Engineer: The target is an archaeal nucleotidyltransferase domain-containing protein, possibly just one domain of it: MSKRKTSTISIKQMLEEIKTRLVSTFDPKKIILFGSYAWGDPREASDLDLYIIMKSADPPHRRTVKVVDILWDLLEEQDMDILVVTPEELETQLHKGDPFVKEIIERGEILYERDNE

The starting binder is a nanobody, numbered sequentially along its chain: EVQLVESGGGQVETGGSLRLSCQASGSVSSILVMAWFRQRPGKEREFVATIFIRSGSTTYGSSVKGRFTISRDNAKSTVYLQMNSLKPEDTAVYYCYAYLGGGFSWGQGTQVTVSS

In silico complex, binder last:
């Protein structure tokens, strides 16, 4: 008599694994959790919404593909939405008053921040 | 380049409903997130709702949760905001927003007025 459901990792455990892989692979400046999980209103079917600030020479969609490549097994267990921005793009968008980005920065939960300023 | 055109605004009594539409044109395949923001008189634009275009995942501001629903029709490059149980404090210009990764676009806005 075999149980089907085993080995499902918790959201906390999942977030720690995501952080570890992203930091070791991409050396990001910051990783921010936003949306339902961070803004205090998760629904049962909510995705993890991640905002990753890192240097990149790639266009935005290719950055997302590279992140998915290292998280693909976790994505089988938990849907995620991934946005990747460069520090320069973030600064420009904040200067222009982008309220979506402002909301993420002001109300998001920082999962990781590199110490060098 | 992406252009956004809102429609569906108007005047409605407290407790009423309205449905806003936002149609995107141009480089619509570049859009990662669409959202609604609103600007009440004398205030900054504030977040209302988002939808991730590929996944359909949605997020709502606390003041509208349970009353507003964002949805999409990707074949028409359109998002909607269904607004129910409207209150006078929902009076604002509602703006459609598109996040493109390296940039963003605004619509011109549509006025919603909720009378008591």
């Amino acid at each position: 008599m075999s149980k089907r459901k085993t080995s499902t990792i918790s959201i906390k455990q999942m977030l720690e694994e995501i952080k570890t892989r992203l930091v070791s692979t991409f050396d990001p400046k910051k990783i921010i959790l936003f949306g339902s999980y961070a803004w205090g209103d998760p629904r049962e079917a909510s995705d993890l919404d991640l905002y990753i600030i890192m240097k990149s020479a790639d266009p935005p969609h290719r950055r997302t593909v590279k992140v998915v490549d290292i998280l693909w097994d976790l994505l089988e267990e938990q849907d995620m939405d991934i946005l990747v921005v460069t520090p320069e793009e973030l600064e420009t968008q904040l200067h222009k008053g982008d309220p979506f980005v402002k909301e993420i920065i002001e109300r998001g939960e920082i999962l990781y921040e590199r110490d060098n300023e | 380049e992406v252009q956004l055109v809102e429609s569906g605004g108007g005047q409605v009594e407290t407790g009423g409903s309205l449905r806003l539409s936002c149609q995107a044109s141009g480089s619509v395949s570049s859009i990662l997130v669409m959202a609604w923001f609103r600007q009440r008189p004398g205030k900054e634009r504030e977040f209302v709702a988002t939808i991730f275009i590929r996944s359909g995942s949605t997020t709502y501001g606390s003041s509208v949760k349970g009353r507003f629903t964002i949805s999409r029709d990707n074949a028409k490059s359109t998002v909607y905001l269904q607004m129910n149980s409207l209150k006078p404090e929902d009076t604002a210009v509602y703006y459609c927003y598109a996040y493109l990764g390296g940039g963003f676009s605004w619509g011109q806005g549509t006025q919603v007025t909720v009378s008591s």

How does it sit?

Analyst: Every structure and outcome here is a computer prediction, with no experimental confirmation. In CDR2, binder F52 lies against target F34, D81 and L83, while binder S55 hydrogen-bonds to D81. Target F100 is covered by binder V33, T50, Y97 and Y99, and target P99 by framework residues F37 and W106. In CDR3, Y97 hydrogen-bonds to target D98, F104 rests on target K96 and D98, and the G101 backbone bonds to target Q93.

Engineer: That design is our reference until something beats it. Does F52K/T58S/T59Y reduce predicted affinity?

Analyst: Yes, sharply, and no reliable pose emerges. Lysine replaces the CDR2 ring that covered target F34 and L83, which may be costly. But binder T58 grazed target S36 and binder T59 lay against target G35, so the blame can't be assigned.

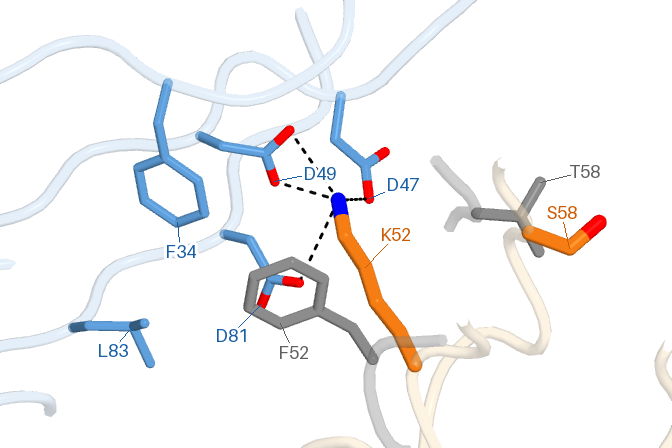
F52K and T58S near target F34, D47, D49, D81 and L83, with old side chains gray, new ones orange and target residues blue. Throughout, dashed lines are the polar contacts of just the one model drawn; some don't hold up in repeat predictions, and the text doesn't count them.

Engineer: How does binding shift, if at all, with S57N/G101P?

Analyst: It shifts upward in the prediction, making this the reference. Binder S57 only brushed target D47, D49 and D81. Asparagine reaches further, resting on D47 and hydrogen-bonding to the other two, as suits an amide beside carboxylates. In CDR3, proline meets target P60, and the backbone bond to target Q93 passes from binder position 101 to G103. Either swap could be responsible.

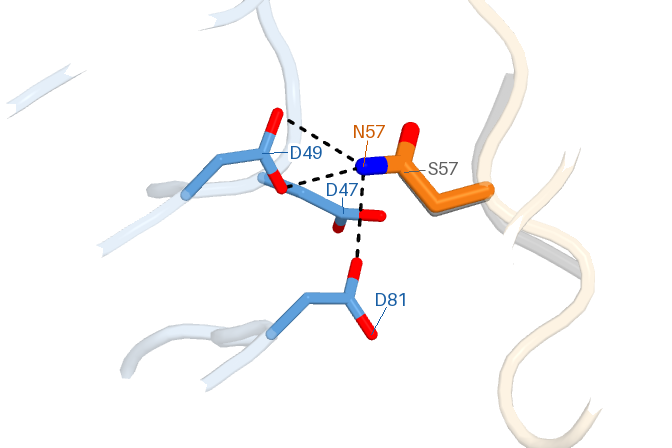
S57N beside target D47, D49 and D81.

Engineer: What's the effect of V33T/T58S/Y97L?

Analyst: Negative, and strongly so in the model, which can't place the binder with confidence. Binder V33 and Y97 both touched target F100, and Y97 also met D98 and P99, while binder T58 had no lasting contact. I suspect damage around F100, but this trial can't separate the swaps.

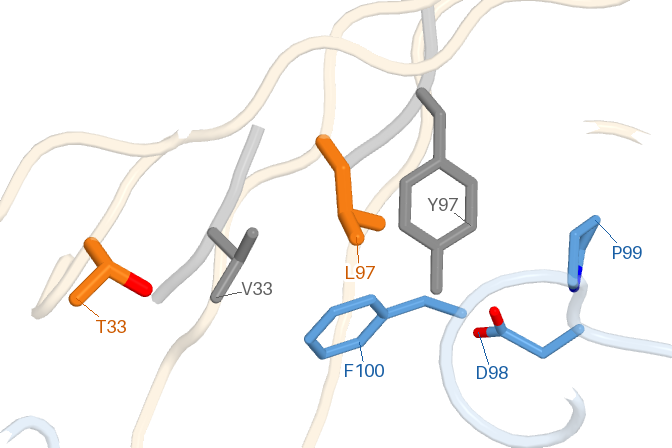
Y97L and V33T by target D98, P99 and F100.

Engineer: What's the verdict on F104K?

Analyst: Unfavourable, with much weaker predicted binding and no dependable pose. This CDR3 ring lay against target K96 and D98. Lysine might seem a partner for the aspartate, but it gives up a broad, flat surface and brings a positive charge near K96.

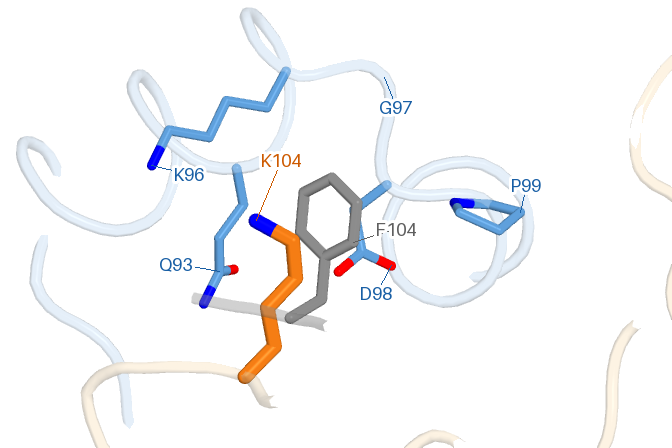
F104K near target Q93, K96, G97, D98 and P99.

Engineer: Does Y97L by itself reduce affinity?

Analyst: Yes, the predicted loss is large, and the pose becomes uncertain. Binder Y97 hydrogen-bonded to target D98 and spread its ring over P99 and F100. Leucine is hydrophobic but shorter and has no hydroxyl, so it probably can't do both jobs. This swap alone could account for the earlier V33T/T58S/Y97L result.

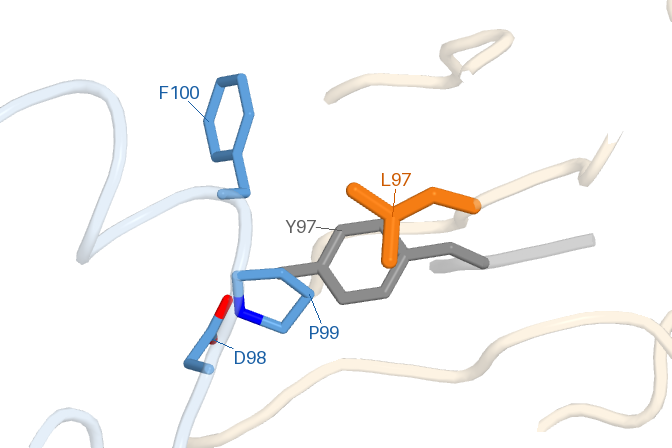
Y97L next to target D98, P99 and F100.

Engineer: Can you tell me how binding moves with F52K/S55K/N57K?

Analyst: It is computed to move far downward, with no convincing placement. These CDR2 residues face target D47, D49 and D81, so lysines look complementary. Yet they replace the ring on target F34 and L83 and the short hydrogen-bond donors at binder positions 55 and 57. Opposite charge seems a poor substitute for that close fit.

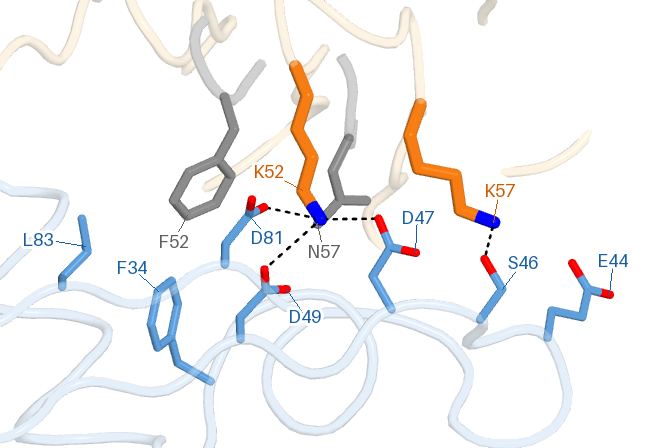
F52K and N57K near target F34, E44, D47, D49, D81 and L83.

Engineer: What's the effect of L32Q/F52L/Y99S?

Analyst: Positive, by the prediction, and it becomes the reference. In CDR1, Q32 keeps leucine's contact with target L83 and adds a hydrogen bond to the backbone of target V84, in a strand. Binder L52 still touches target F34 and D81 but leaves D49 and L83. Binder S99 trades tyrosine's contacts with target L83, F100 and V101 for hydrogen bonds to Q93 and D98. Binder P101 also gains target V85 and E89. Smaller side chains may let the loops settle closer, though no swap earns the credit alone.

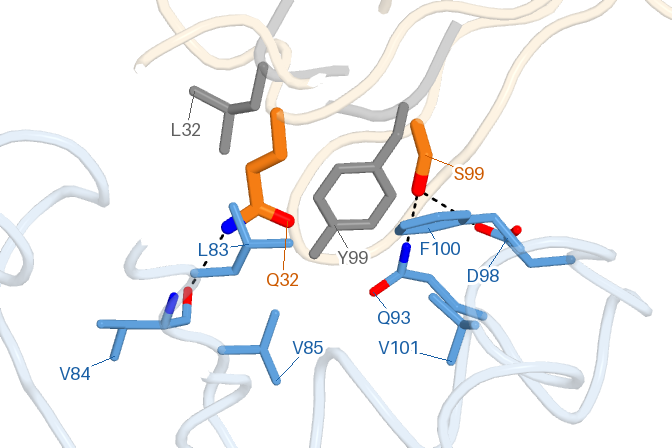
Y99S and L32Q among target L83, V84, V85, Q93, D98, F100 and V101.

Engineer: And the verdict on P101K?

Analyst: Very unfavourable for modelled binding, with no trustworthy pose. Binder P101 nestled against target P60, V85 and E89. Lysine could in principle pair with E89, but a compact ring probably suits this partly nonpolar spot better, and may hold CDR3 in shape.

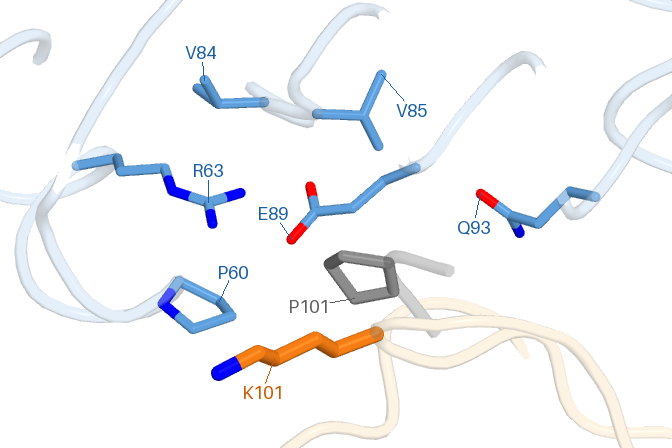
P101K, laid onto the earlier design's pose, near target P60, R63, V85, E89 and Q93.

Engineer: Does F104S lower affinity?

Analyst: Yes, it's predicted to fall steeply, and the binder finds no clear position. In this reference, binder F104 spans target K96, G97, D98 and P99. Serine is too small to cover that stretch. Since lysine also fared badly, the likely common cause is losing the large nonpolar ring.

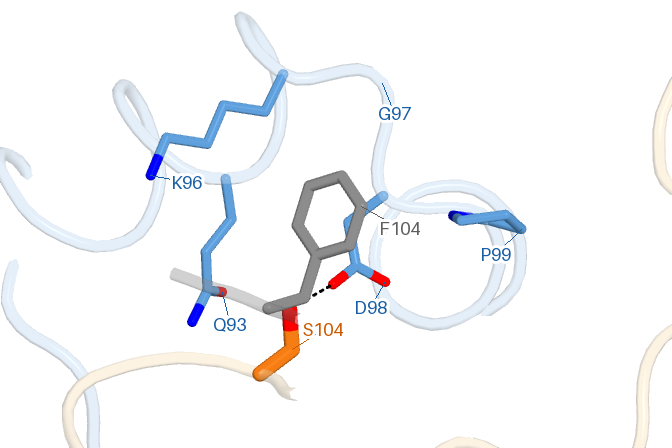
F104S near target Q93, K96, G97, D98 and P99.

Engineer: Which way does binding go with S55T/P101F/G102D, if it moves?

Analyst: Far down in the prediction, leaving the pose unresolved. Binder S55 bonded to target D81, binder P101 sat against target P60, V85 and E89, and the backbone of binder G102 bonded to target Q93. All the replacements are bulkier, and aspartate adds negative charge near E89. Crowding or repulsion is plausible, but I can't single out a swap.

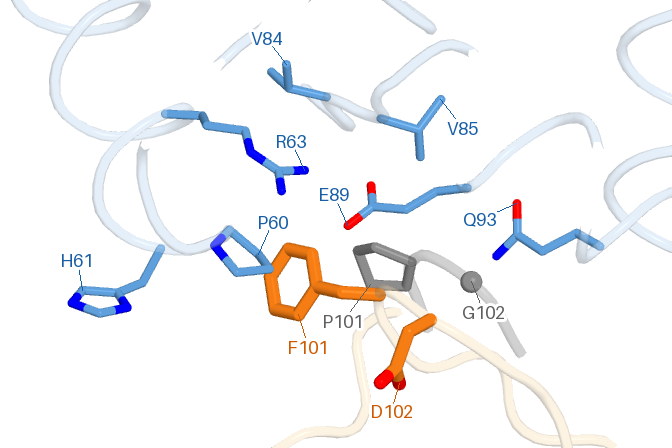
P101F and G102D near target P60, H61, R63, V85, E89 and Q93.

Engineer: What does L52D/P101A do?

Analyst: Negative, heavily so as modelled, and no firm pose remains. Binder L52 touched target F34 and D81, so aspartate would remove nonpolar contact and set like charges together. Alanine at binder position 101 lacks proline's rigidity and offers less surface to target P60 and V85. Either could explain it.

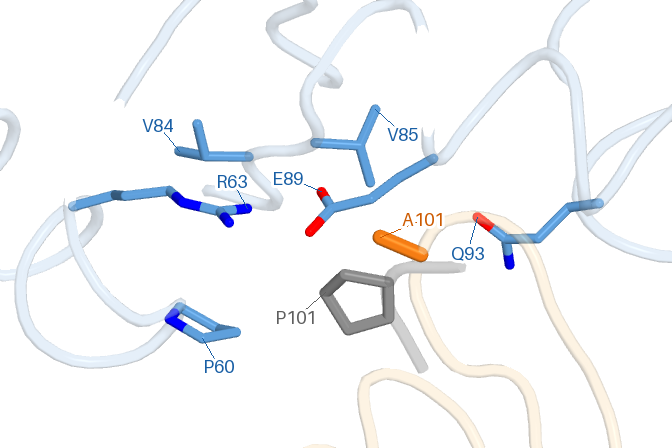
P101A, laid onto the earlier design's pose, by target P60, R63, V85, E89 and Q93.

Engineer: What's the verdict on G103A?

Analyst: Favourable: predicted binding improves, and this is now the reference. Binder position 103 makes the same backbone hydrogen bond to target Q93 before and after, so the contacts don't explain the gain. Alanine may steady CDR3 by narrowing the shapes its backbone can adopt.

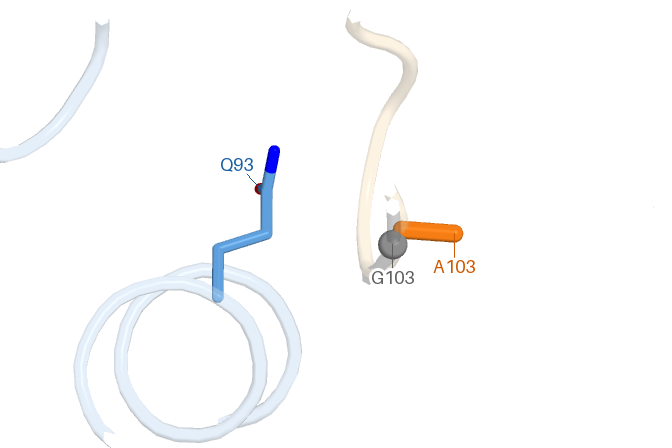
G103A beside target Q93.

Engineer: Does Q32L/A103G reduce affinity?

Analyst: Yes, by a large predicted margin. Binder L32 still touches target L83, but its side chain can't hydrogen-bond to the V84 backbone. Binder G103 keeps the bond to target Q93. Undoing G103A alone would simply restore the previous reference, a more modest step, so the glutamine probably matters too.

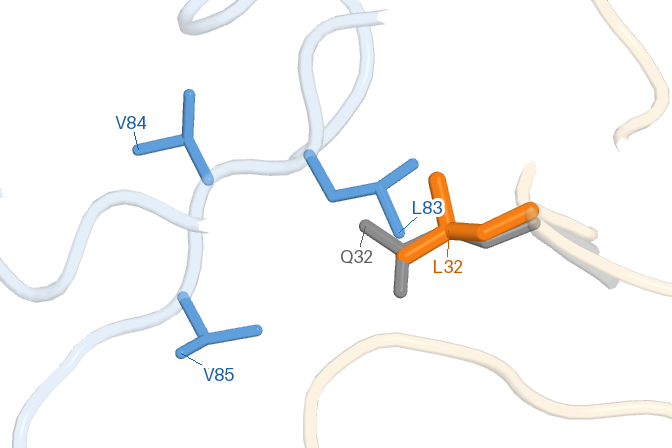
Q32L against target L83, V84 and V85.

Engineer: How does binding shift with Q32F/L52Y/S99N?

Analyst: Downward, according to the model. Binder F32 spreads across target F34, D81, I82, L83 and F100 but loses the bond to V84. Binder Y52 adds contact with target D49. Binder N99 keeps the bond to target D98 and touches F100, but drops Q93. Meanwhile binder P101 slips from target V85 and E89 to L83. The extra bulk apparently doesn't repay the lost hydrogen bonds and the displaced proline.

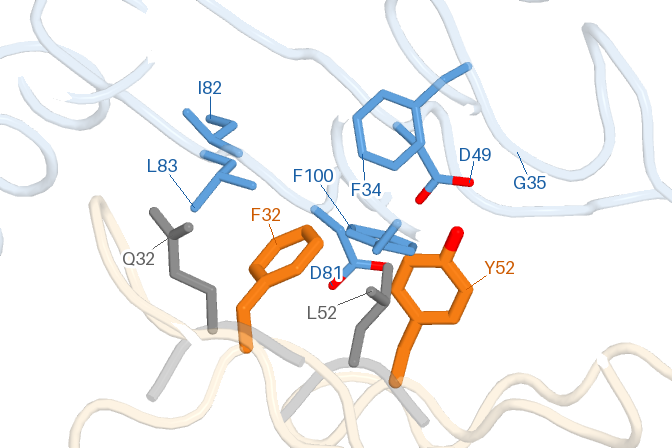
L52Y and Q32F among target F34, D49, D81, I82, L83 and F100.

Engineer: What's the effect of T58A?

Analyst: Neutral. Predicted binding is about the same, so the swap isn't carried forward. Neither threonine nor alanine at this CDR2 position keeps in touch with the target. A salt bridge appears between binder K65 and target E44, without evident benefit.

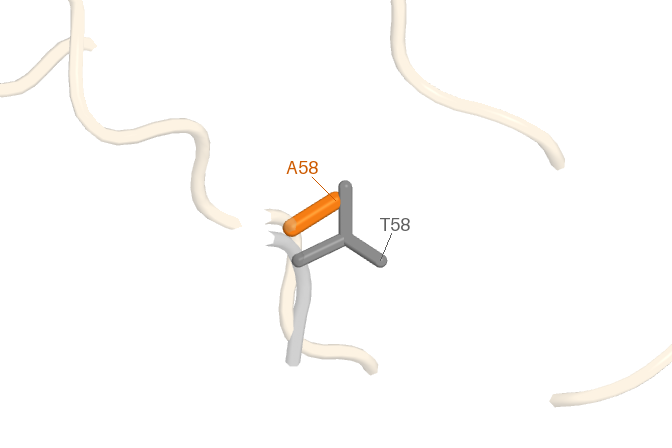
T58A, with no target residue close enough to be drawn.

Engineer: What's the verdict on G102L?

Analyst: Unfavourable, with far weaker computed binding and no credible pose. Binder G102 bonded to target Q93 through its backbone. Leucine may crowd that helix or disfavour a turn that glycine makes easily. Either reading also fits the earlier trial containing G102D.

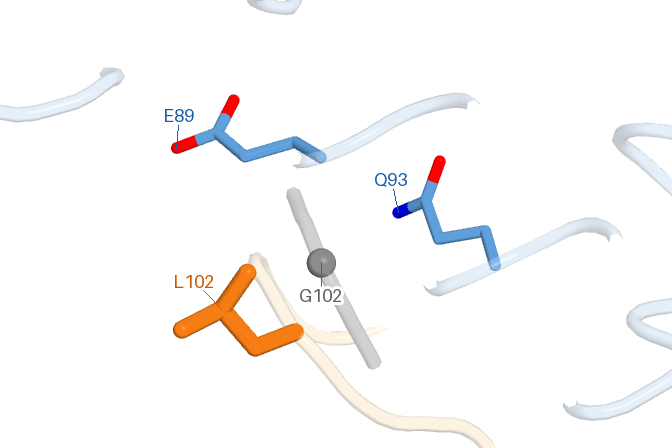
G102L near target E89 and Q93.

Engineer: Does L52F/I53G/A103G reduce affinity?

Analyst: Yes, predicted affinity drops. Binder F52 adds contacts with target D49, L83 and F100, while binder P101 loses target V85. Binder position 53 stays clear of the target, and G103 keeps its bond to target Q93. Giving up A103 might explain the drop by itself, so this doesn't prove that leucine beats phenylalanine.

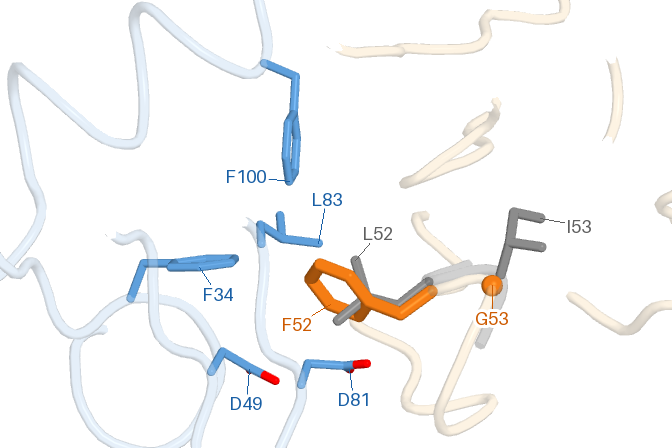
L52F and I53G near target F34, D49, D81, L83 and F100.

Engineer: Which design comes out best overall?

Analyst: The one carrying L32Q/F52L/S57N/Y99S/G101P/G103A. It is predicted to bind far better than the start, with a confidently modelled interface: EVQLVESGGGQVETGGSLRLSCQASGSVSSIQVMAWFRQRPGKEREFVATILIRSGNTTYGSSVKGRFTISRDNAKSTVYLQMNSLKPEDTAVYYCYASLPGAFSWGQGTQVTVSS

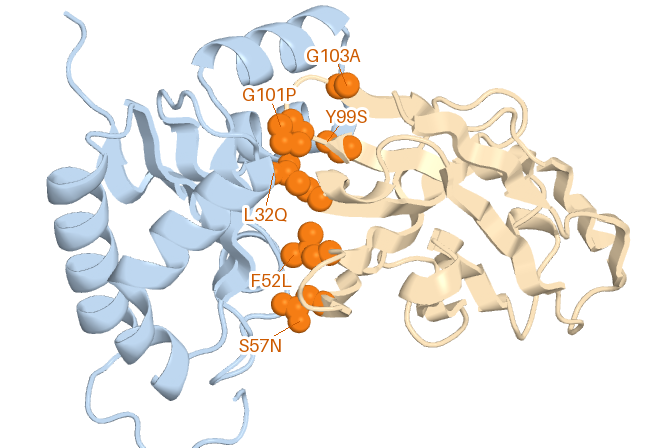
The whole final complex, with the target pale blue, the binder pale orange and side chains that differ from the start as orange spheres.

Engineer: So what does this target want from a binder?

Analyst: The predictions favor aromatic rings at binder positions 97 and 104, covering the target from K96 to F100, with tyrosine also bonding to D98. Binder V33, F37 and W106 add nonpolar contact there. Target Q93 suits a compact CDR3, with S99 and the backbone of L100, G102 and A103 hydrogen-bonding to it, while binder P101 fits against target P60, V85 and E89.

Along the target's strands, they favor glutamine at binder position 32 to reach the V84 backbone, a nonpolar residue at 52 against target F34, and short, neutral donors at 55 and 57 for target D81. Those CDR2 preferences are less certain, since they come from combined swaps.

They argue against losing either CDR3 ring, replacing binder P101, enlarging binder G102, or adding lysines just because the target is acidic nearby. Broader contact alone earns no predicted gain here when it displaces well-placed hydrogen bonds or the proline.